# Side-chain variants of a minibinder against a DUF5655 domain-containing protein

A glycine lay near the center of the binding site on this DUF5655 domain-containing protein. Having no side chain, it left a shallow stretch of helix exposed, bordered by leucines and alanines, with strands and charged loops beyond. The starting design, an 83-residue minibinder, faced this surface with its second and third helices.

Target sequence: MLKIPKVFHADRRSAGAATDAAITHHATQMLRRVARDLRLRSGEHEIVTEPARRNRGCRVTLRTPALMLEVADSPTRRKVAVSFRTRRGRSDLSGGGDNAVSLEQLSSREGYDALLGGLRLAGGLDGESR

Starting binder sequence: MEELEKEFEAQANEKERRIFNRVLRKYRKHLAKASPENKEFVFQIFIQALREAAEEKFSKNLKKIVEKVEKELKKELLELENQ

Folding the sequences together gives this model.
Amino acid sequence: MLKIPKVFHADRRSAGAATDAAITHHATQMLRRVARDLRLRSGEHEIVTEPARRNRGCRVTLRTPALMLEVADSPTRRKVAVSFRTRRGRSDLSGGGDNAVSLEQLSSREGYDALLGGLRLAGGLDGESR
Amino acid sequence: MEELEKEFEAQANEKERRIFNRVLRKYRKHLAKASPENKEFVFQIFIQALREAAEEKFSKNLKKIVEKVEKELKKELLELENQ
Repeated sequence: MLKIPKVFHADRRSAGAATDAAITHHATQMLRRVARDLRLRSGEHEIVTEPARRNRGCRVTLRTPALMLEVADSPTRRKVAVSFRTRRGRSDLSGGGDNAVSLEQLSSREGYDALLGGLRLAGGLDGESR
Repeated sequence: MEELEKEFEAQANEKERRIFNRVLRKYRKHLAKASPENKEFVFQIFIQALREAAEEKFSKNLKKIVEKVEKELKKELLELENQ
């Protein structure tokens, strides 16, 4: 399971550049942990960080050819959202649509294990599906 | 549900059967462990995995069977939640 920083939750009261940097840092570390838990090698994935800007929150994305997991902040909602996409039979990630993952599910053992299990299958990372 | 699984296995090659059975086995394993409030999330994540397999790895005729499997799994989930 993942430890969810307080700054990710909708009831946070902090804002500004230090908060944006903290969210970006924690989101990057979270996706590095997910990549390790999926057993992705350095040549199989990338983590792309888009720092917060004046008119949008930060966005950090874990990508493989077959899956994407995104952590995105909404400064106006003061809330971090997590979602994933798959190819769903297409050559790229455009066909998957939004599949939301709650912070509670990421912080629960059962929710996180189910997410990893499903992503391994959908992303073609299970040895039996290769 | 057993009839749909038999129908799938009768038409599928060995690789397709292995993938299908693994998705269902993992779904049922996670569903059994899940608290009531997490069961729908487990259903949704594993339905996405089944849909991906159907689009990428299953022959066209099996996709119709998979659609029926998805509906039956949803029905079973709703019956479980109503107990």

All structures and binding effects were predicted by computation, with no experimental measurement. Each variant was made from, and compared with, the best design at that point, called the parent. Mutated residues belong to the binder, and the partners they contact belong to the target.

## The acidic loop and the glycine-bearing helix

The Arg22Lys mutation altered a helix 2 residue that formed salt bridges with target Asp126 and Glu128. Once it was made, the predicted interaction was strengthened, and the variant became the parent. Lysine kept the Asp126 bridge, still lay against Glu128 and added packing on Leu121, which may have outweighed the lost ion pair.

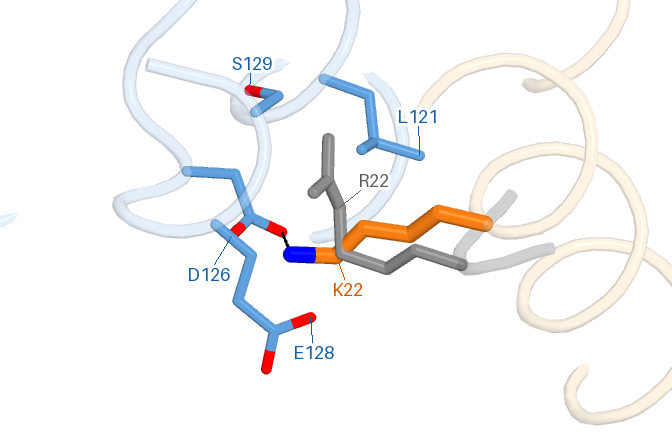
Arg22Lys near target Leu121, Asp126 and Glu128, with the old side chain gray, the new one orange and target residues blue. The close-ups each come from a single predicted structure, whose polar contacts are dashed; the text follows the consensus of the predictions, so the two can differ.

Phe46Tyr added a hydroxyl to a helix 3 ring that rested on target Ala114, Gly117, Gly118 and Leu121. Against the target, it made for a much worse predicted binder. Tyrosine hydrogen-bonded to the Gly118 backbone but left Ala114, and binder Lys22 lost its packing on Asp126. In this pose, the hydroxyl perhaps cost the ring its close fit.

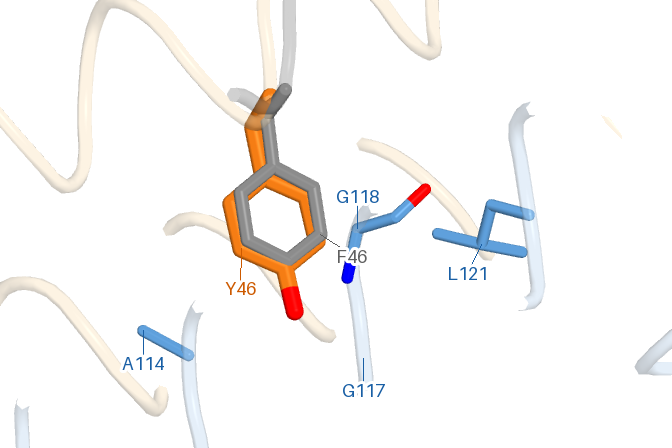
Phe46Tyr beside target Ala114, Gly117, Gly118 and Leu121.

Ala49Leu enlarged a residue one turn further along, set against target Leu121 and Ala122. The computed affinity it conferred trailed far behind that of the parent. No reliable binding pose emerged, suggesting that the helices approached too closely here to admit leucine.

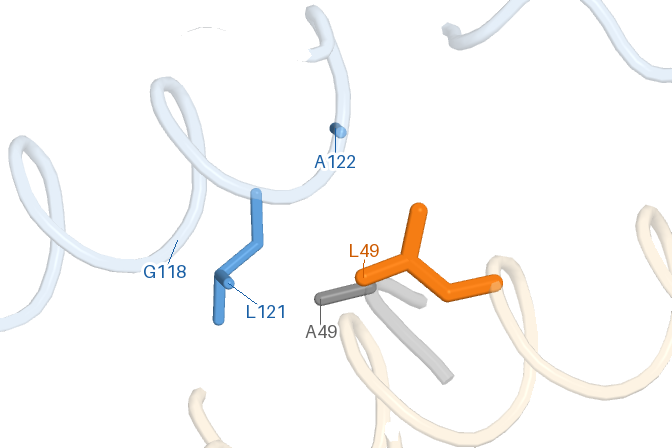
Ala49Leu beside target Gly118, Leu121 and Ala122.

Lys22Asn, His30Ala and Glu52Gln were introduced together. In the parent, Lys22 paired with target Asp126, His30 lay on Asp113 and Ala114, and Glu52 hydrogen-bonded to Thr86 and touched Ala122. Their joint effect on predicted binding was detrimental. Asn22 replaced the salt bridge with a hydrogen bond, Ala30 made no lasting contact, and Gln52 bonded to the backbone of Arg87 and Arg88. New contacts elsewhere, including a bridge from binder Lys26 to Asp126, apparently did not compensate, and no single mutation could be blamed.

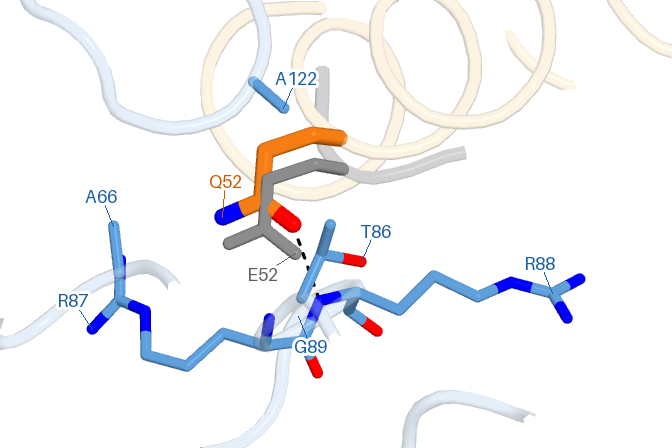
Glu52Gln among target Thr86, Arg87, Arg88 and Ala122.

Phe46His placed a smaller, more polar ring where phenylalanine covered the target helix from Ala114 to Leu121. With it, the modelled affinity fell sharply. Histidine only grazed Leu121, which suggested that this flat patch needed a broader, more hydrophobic ring.

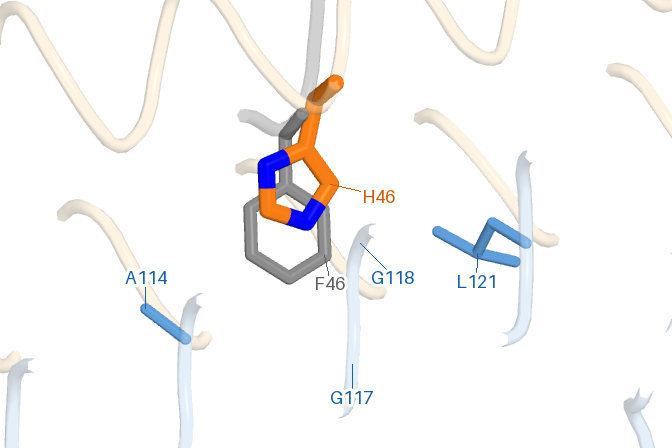
Phe46His beside target Ala114, Gly117, Gly118 and Leu121.

## The hydrophobic center and its margins

Ile45Val was combined with Glu55Arg. Ile45 sat among target Phe84, Leu115, Gly118 and Leu119, while Glu55 lay against Arg88. In this variant, predicted recognition of the target was far poorer than in the parent, and the complex could not be modelled with confidence. Lost hydrophobic bulk, repulsion from Arg88 or both could have been responsible.

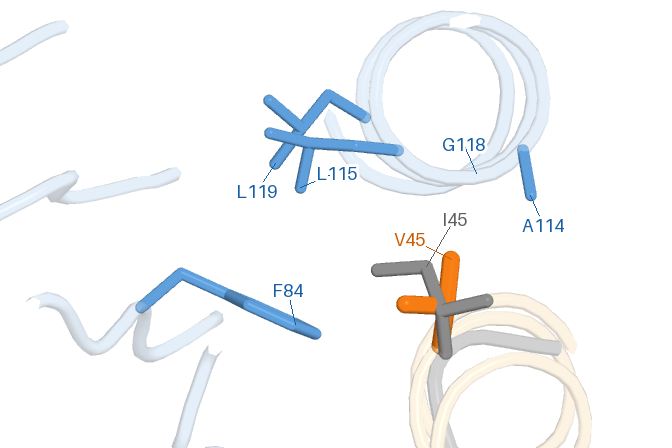
Ile45Val among target Phe84, Leu115, Gly118 and Leu119.

Ala49Asp introduced a carboxylate where a methyl group met target Leu121 and Ala122. Once it was made, the computed interaction was severely undermined. As with leucine, the pose was uncertain. Crowding would explain both results, with burial of a charge a likely added cost here.

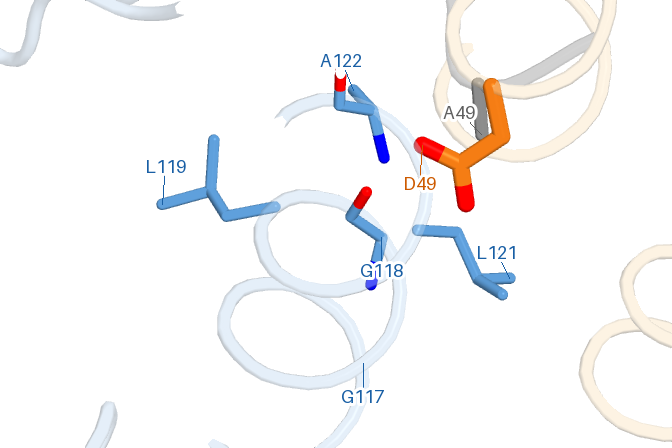
Ala49Asp, laid onto the parent's pose, near target Gly118, Leu121 and Ala122.

Arg18Val, Lys22Tyr and Lys57Tyr removed positive charges near the target's acidic loop. Lys22 bridged to Asp126, whereas Arg18 and Lys57 only brushed Glu128 and Ser129, respectively. Together they made for a much worse predicted binder. Tyr22 touched Leu121 and hydrogen-bonded to Asp126, but Val18 and Tyr57 found no stable partner. Weaker electrostatic attraction was a plausible cause, though the mutations were not separated.

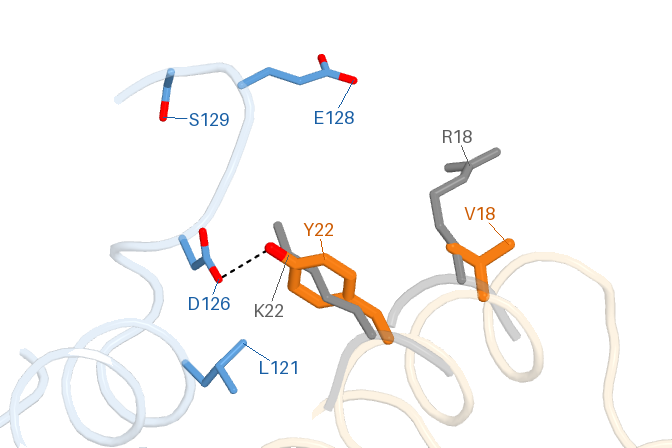
Lys22Tyr and Arg18Val near target Leu121, Asp126, Glu128 and Ser129.

Phe41Met replaced a helix 3 ring that contacted target Val101, Gln105, Gly111 and Leu115. The expected affinity trailed the parent's by a wide margin. Methionine retained Gln105 and Gly111 but lost the hydrophobic partners, and a backbone hydrogen bond between binder Ser35 and target Glu110 disappeared. The flexible chain probably filled this space less well.

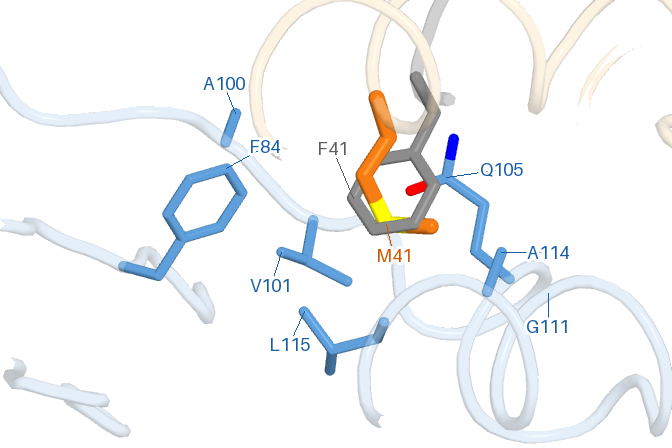
Phe41Met near target Val101, Gln105, Gly111 and Leu115.

Lys33Glu reversed a charge on helix 2 that had only marginal contact with target Glu110. Its effect on predicted binding was unfavorable. Glutamate was equally peripheral, so direct contacts did not explain the result, although longer-range repulsion from Glu110 was possible.

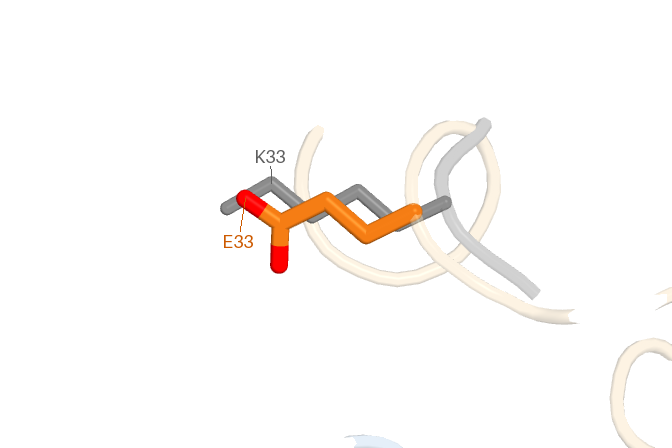
Lys33Glu, with no target residue close enough to be drawn.

## The arginine loop and neighboring surfaces

Glu52Asp shortened a side chain that hydrogen-bonded to target Thr86 and packed on Ala122. With it, the computed affinity fell. Aspartate kept the Thr86 bond and touched Arg88, but neither it nor binder Ala49 contacted Ala122. Glutamate's extra length may have helped to span the gap between strand and helix.

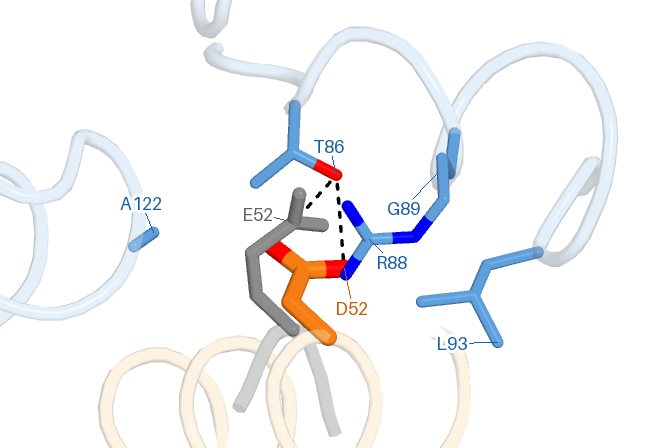
Glu52Asp near target Thr86, Arg88 and Ala122.

Gln48Glu put a negative charge on a helix 3 residue that lay against target Phe84. Predicted recognition improved over the parent, and the mutation was carried forward. Glutamate kept Phe84, reached Asn99 and formed a salt bridge with Arg88. The gain probably came from adding a complementary charge with almost no change in shape.

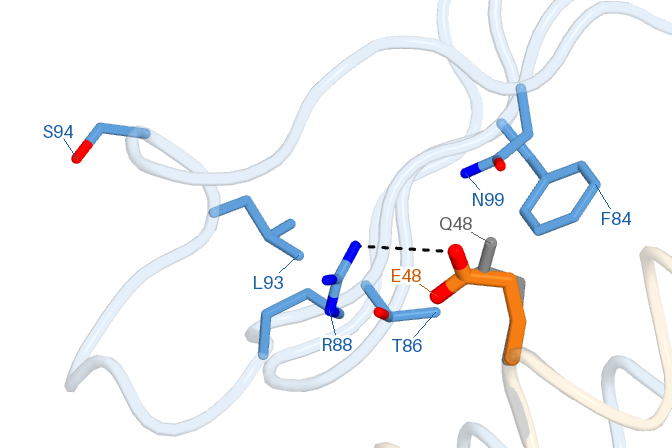
Gln48Glu near target Phe84, Arg88 and Asn99.

Phe46Tyr was then made in the Glu48 parent, where the ring still covered target Ala114, Gly117, Gly118 and Leu121. Once it was introduced, the predicted interaction was undermined, though less severely than before. Tyrosine kept all these partners and hydrogen-bonded to the Ala114 and Gly118 backbone. The contacts offered no clear reason for the loss.

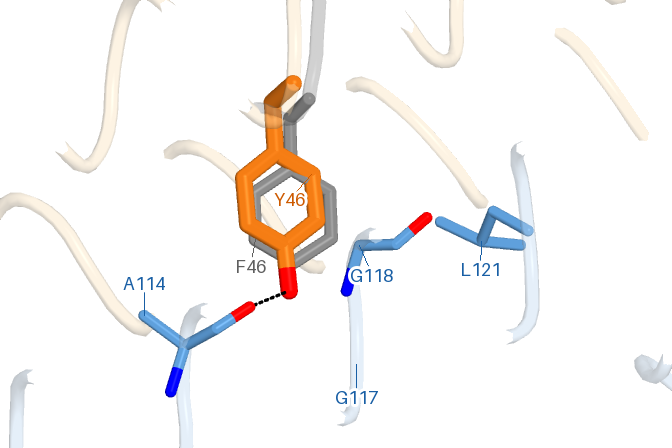
Phe46Tyr in the Glu48 parent, beside target Ala114, Gly117, Gly118 and Leu121.

Val23Thr was paired with Glu52Arg. Val23, on helix 2, packed on target Leu121, and Glu52 touched Ala122 and bonded to the Arg88 backbone. The pair made for a worse predicted binder. Thr23 scarcely reached Leu121. Arg52 contacted Ala66 and bonded to the Arg87 and Ala122 backbone, while binder Glu56 lost its salt bridge with Arg87. Weaker packing and a positive charge beside a basic loop were both possible causes.

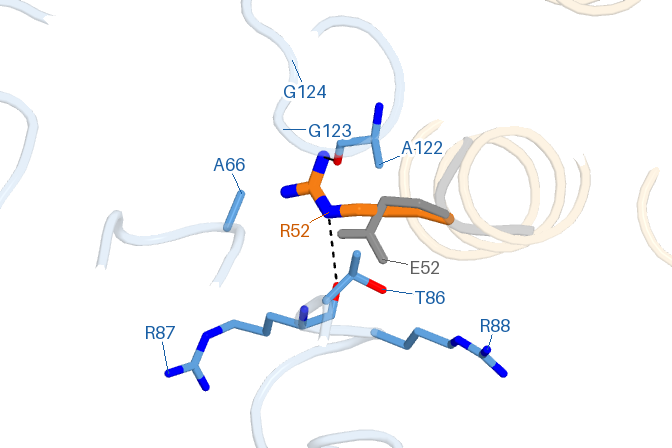
Glu52Arg near target Ala66, Arg87, Arg88 and Ala122.

## The strand face and the start of the target helix

Asn38Met changed a residue early in helix 3 that lightly touched target Gln105, Ser108, Glu110 and Gly111. The modelled affinity it conferred fell far short of the parent's. No dependable pose was obtained, perhaps because the parent's arrangement left too little room for the longer chain.

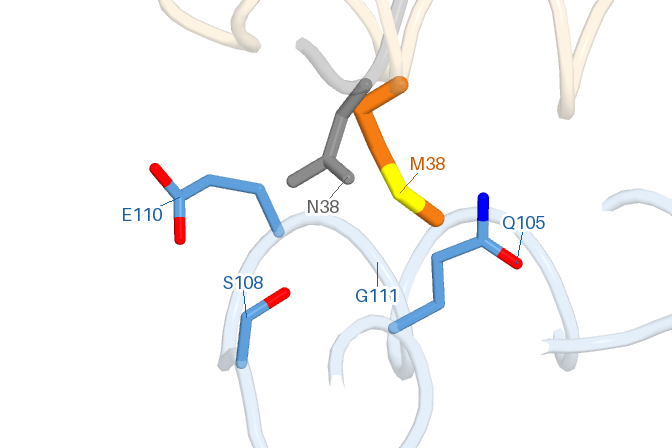
Asn38Met, laid onto the parent's pose, near target Gln105, Ser108, Glu110 and Gly111.

Phe41Leu was tested with Glu52Arg. Phe41 packed on target Val101, Gln105 and Leu115, and Glu52 met Arg88 and Ala122. Their effect on predicted binding was strongly detrimental. Leu41 exchanged Leu115 for Gly111, while Arg52 lay close to the like-charged Arg87, whose bridge to binder Glu56 was again lost. Either mutation, or both, could have caused the decline.

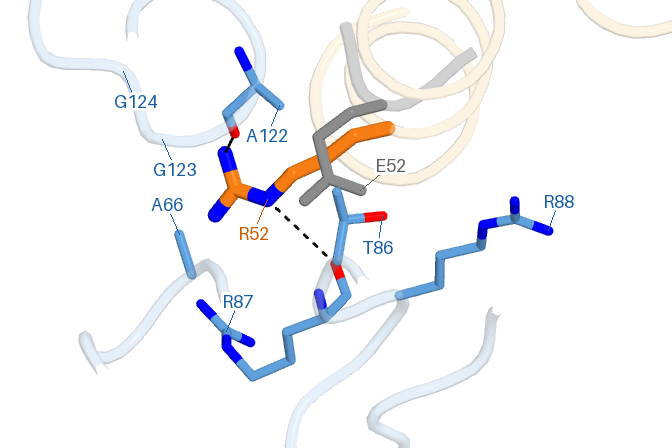
Glu52Arg, in the variant carrying Phe41Leu, near target Ala66, Arg87, Arg88 and Ala122.

Glu37Asp, Asn38Met and Phe46Tyr were applied at once. Glu37 had no persistent partner, Asn38 skimmed the region from target Gln105 to Gly111, and Phe46 covered the glycine patch. With these mutations, the predicted affinity rose, and all were kept. The pose shifted, with Met38 packing on Val101, Gln105, Leu106 and Gly111 and Asp37 lightly touching Lys79 and Val101. Tyr46 bonded to the Ala114 and Gly118 backbone, and binder Lys22 gained a bridge to Glu128. Since Met38 and Tyr46 had each been unfavorable alone, the benefit seemed to depend on the combination and its altered pose.

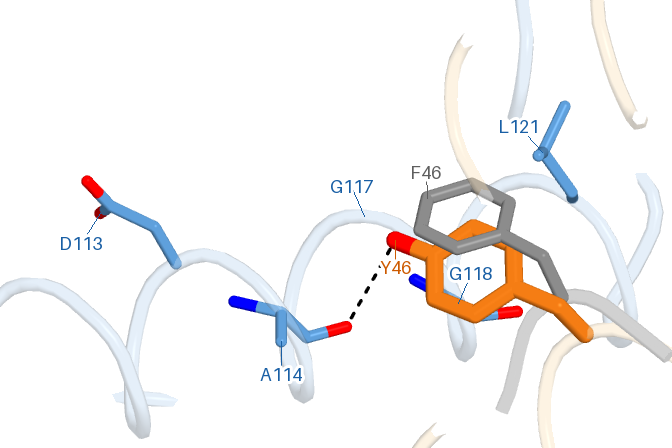
Phe46Tyr, in the variant carrying Glu37Asp and Asn38Met, beside target Ala114, Gly117, Gly118 and Leu121.

Ala32Pro was combined with Phe41Leu. Ala32, late in helix 2, had no regular target contact, and Phe41 now rested on target Val82, Phe84, Asn99 and Leu115. In this variant, computed recognition improved over the parent, and both mutations were retained. Pro32 stayed clear of the target, while Leu41 traded Leu115 for Val101. Binder Ile45 regained Leu115 but left Leu119, His30 bonded to Glu110, and Lys22 lost the Glu128 bridge. Leucine may have suited the shifted pose, or proline may have stiffened the turn between helices; neither was tested alone.

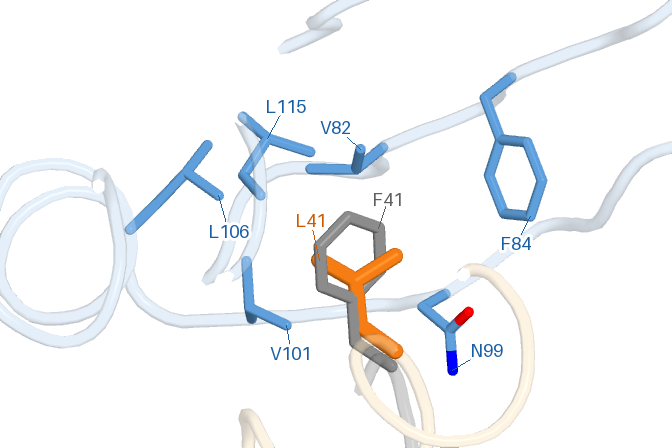
Phe41Leu among target Val82, Phe84, Asn99, Val101 and Leu115.

## The complete interface

This last variant was the best overall. It carried Arg22Lys, Ala32Pro, Glu37Asp, Asn38Met, Phe41Leu, Phe46Tyr and Gln48Glu, and was predicted to bind far better than the starting design, with a confidently modelled interface.

Final binder sequence: MEELEKEFEAQANEKERRIFNKVLRKYRKHLPKASPDMKELVFQIYIEALREAAEEKFSKNLKKIVEKVEKELKKELLELENQ

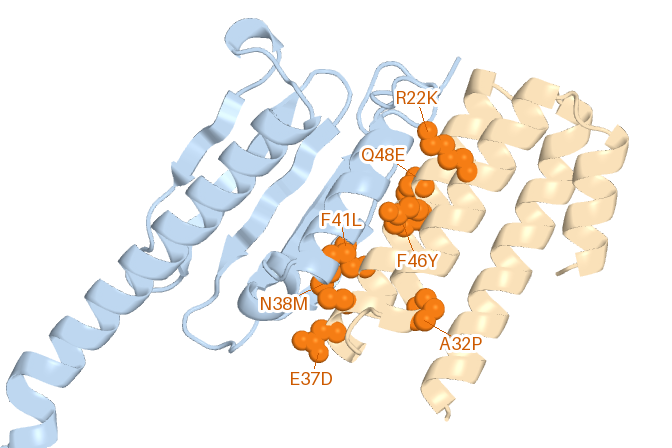
The final complex, with the target pale blue, the binder pale orange and side chains that differ from the start shown as orange spheres.

The predictions favored a closely fitted hydrophobic center on binder helix 3. This comprised isoleucine at 45 against target Phe84 and Leu115, a large aromatic ring at 46 over Gly117 and Gly118, and alanine at 49 against Leu121 and Ala122. Met38 and Tyr46 were favored only together and with Asp37, and Leu41 only in the resulting pose, alongside Pro32.

Around this center, the predictions favored complementary charge: lysine at binder position 22 for target Asp126, lysine over glutamate at 33 near Glu110, and glutamates at 48 and 52 facing the Arg87–Arg88 loop. They argued against bulk or charge at 49, histidine at 46, methionine at 41 in the original pose and a shorter acid at 52. Variants that added arginine opposite the basic loop or removed positive charge opposite the acidic loop were also disfavored, although each carried several mutations.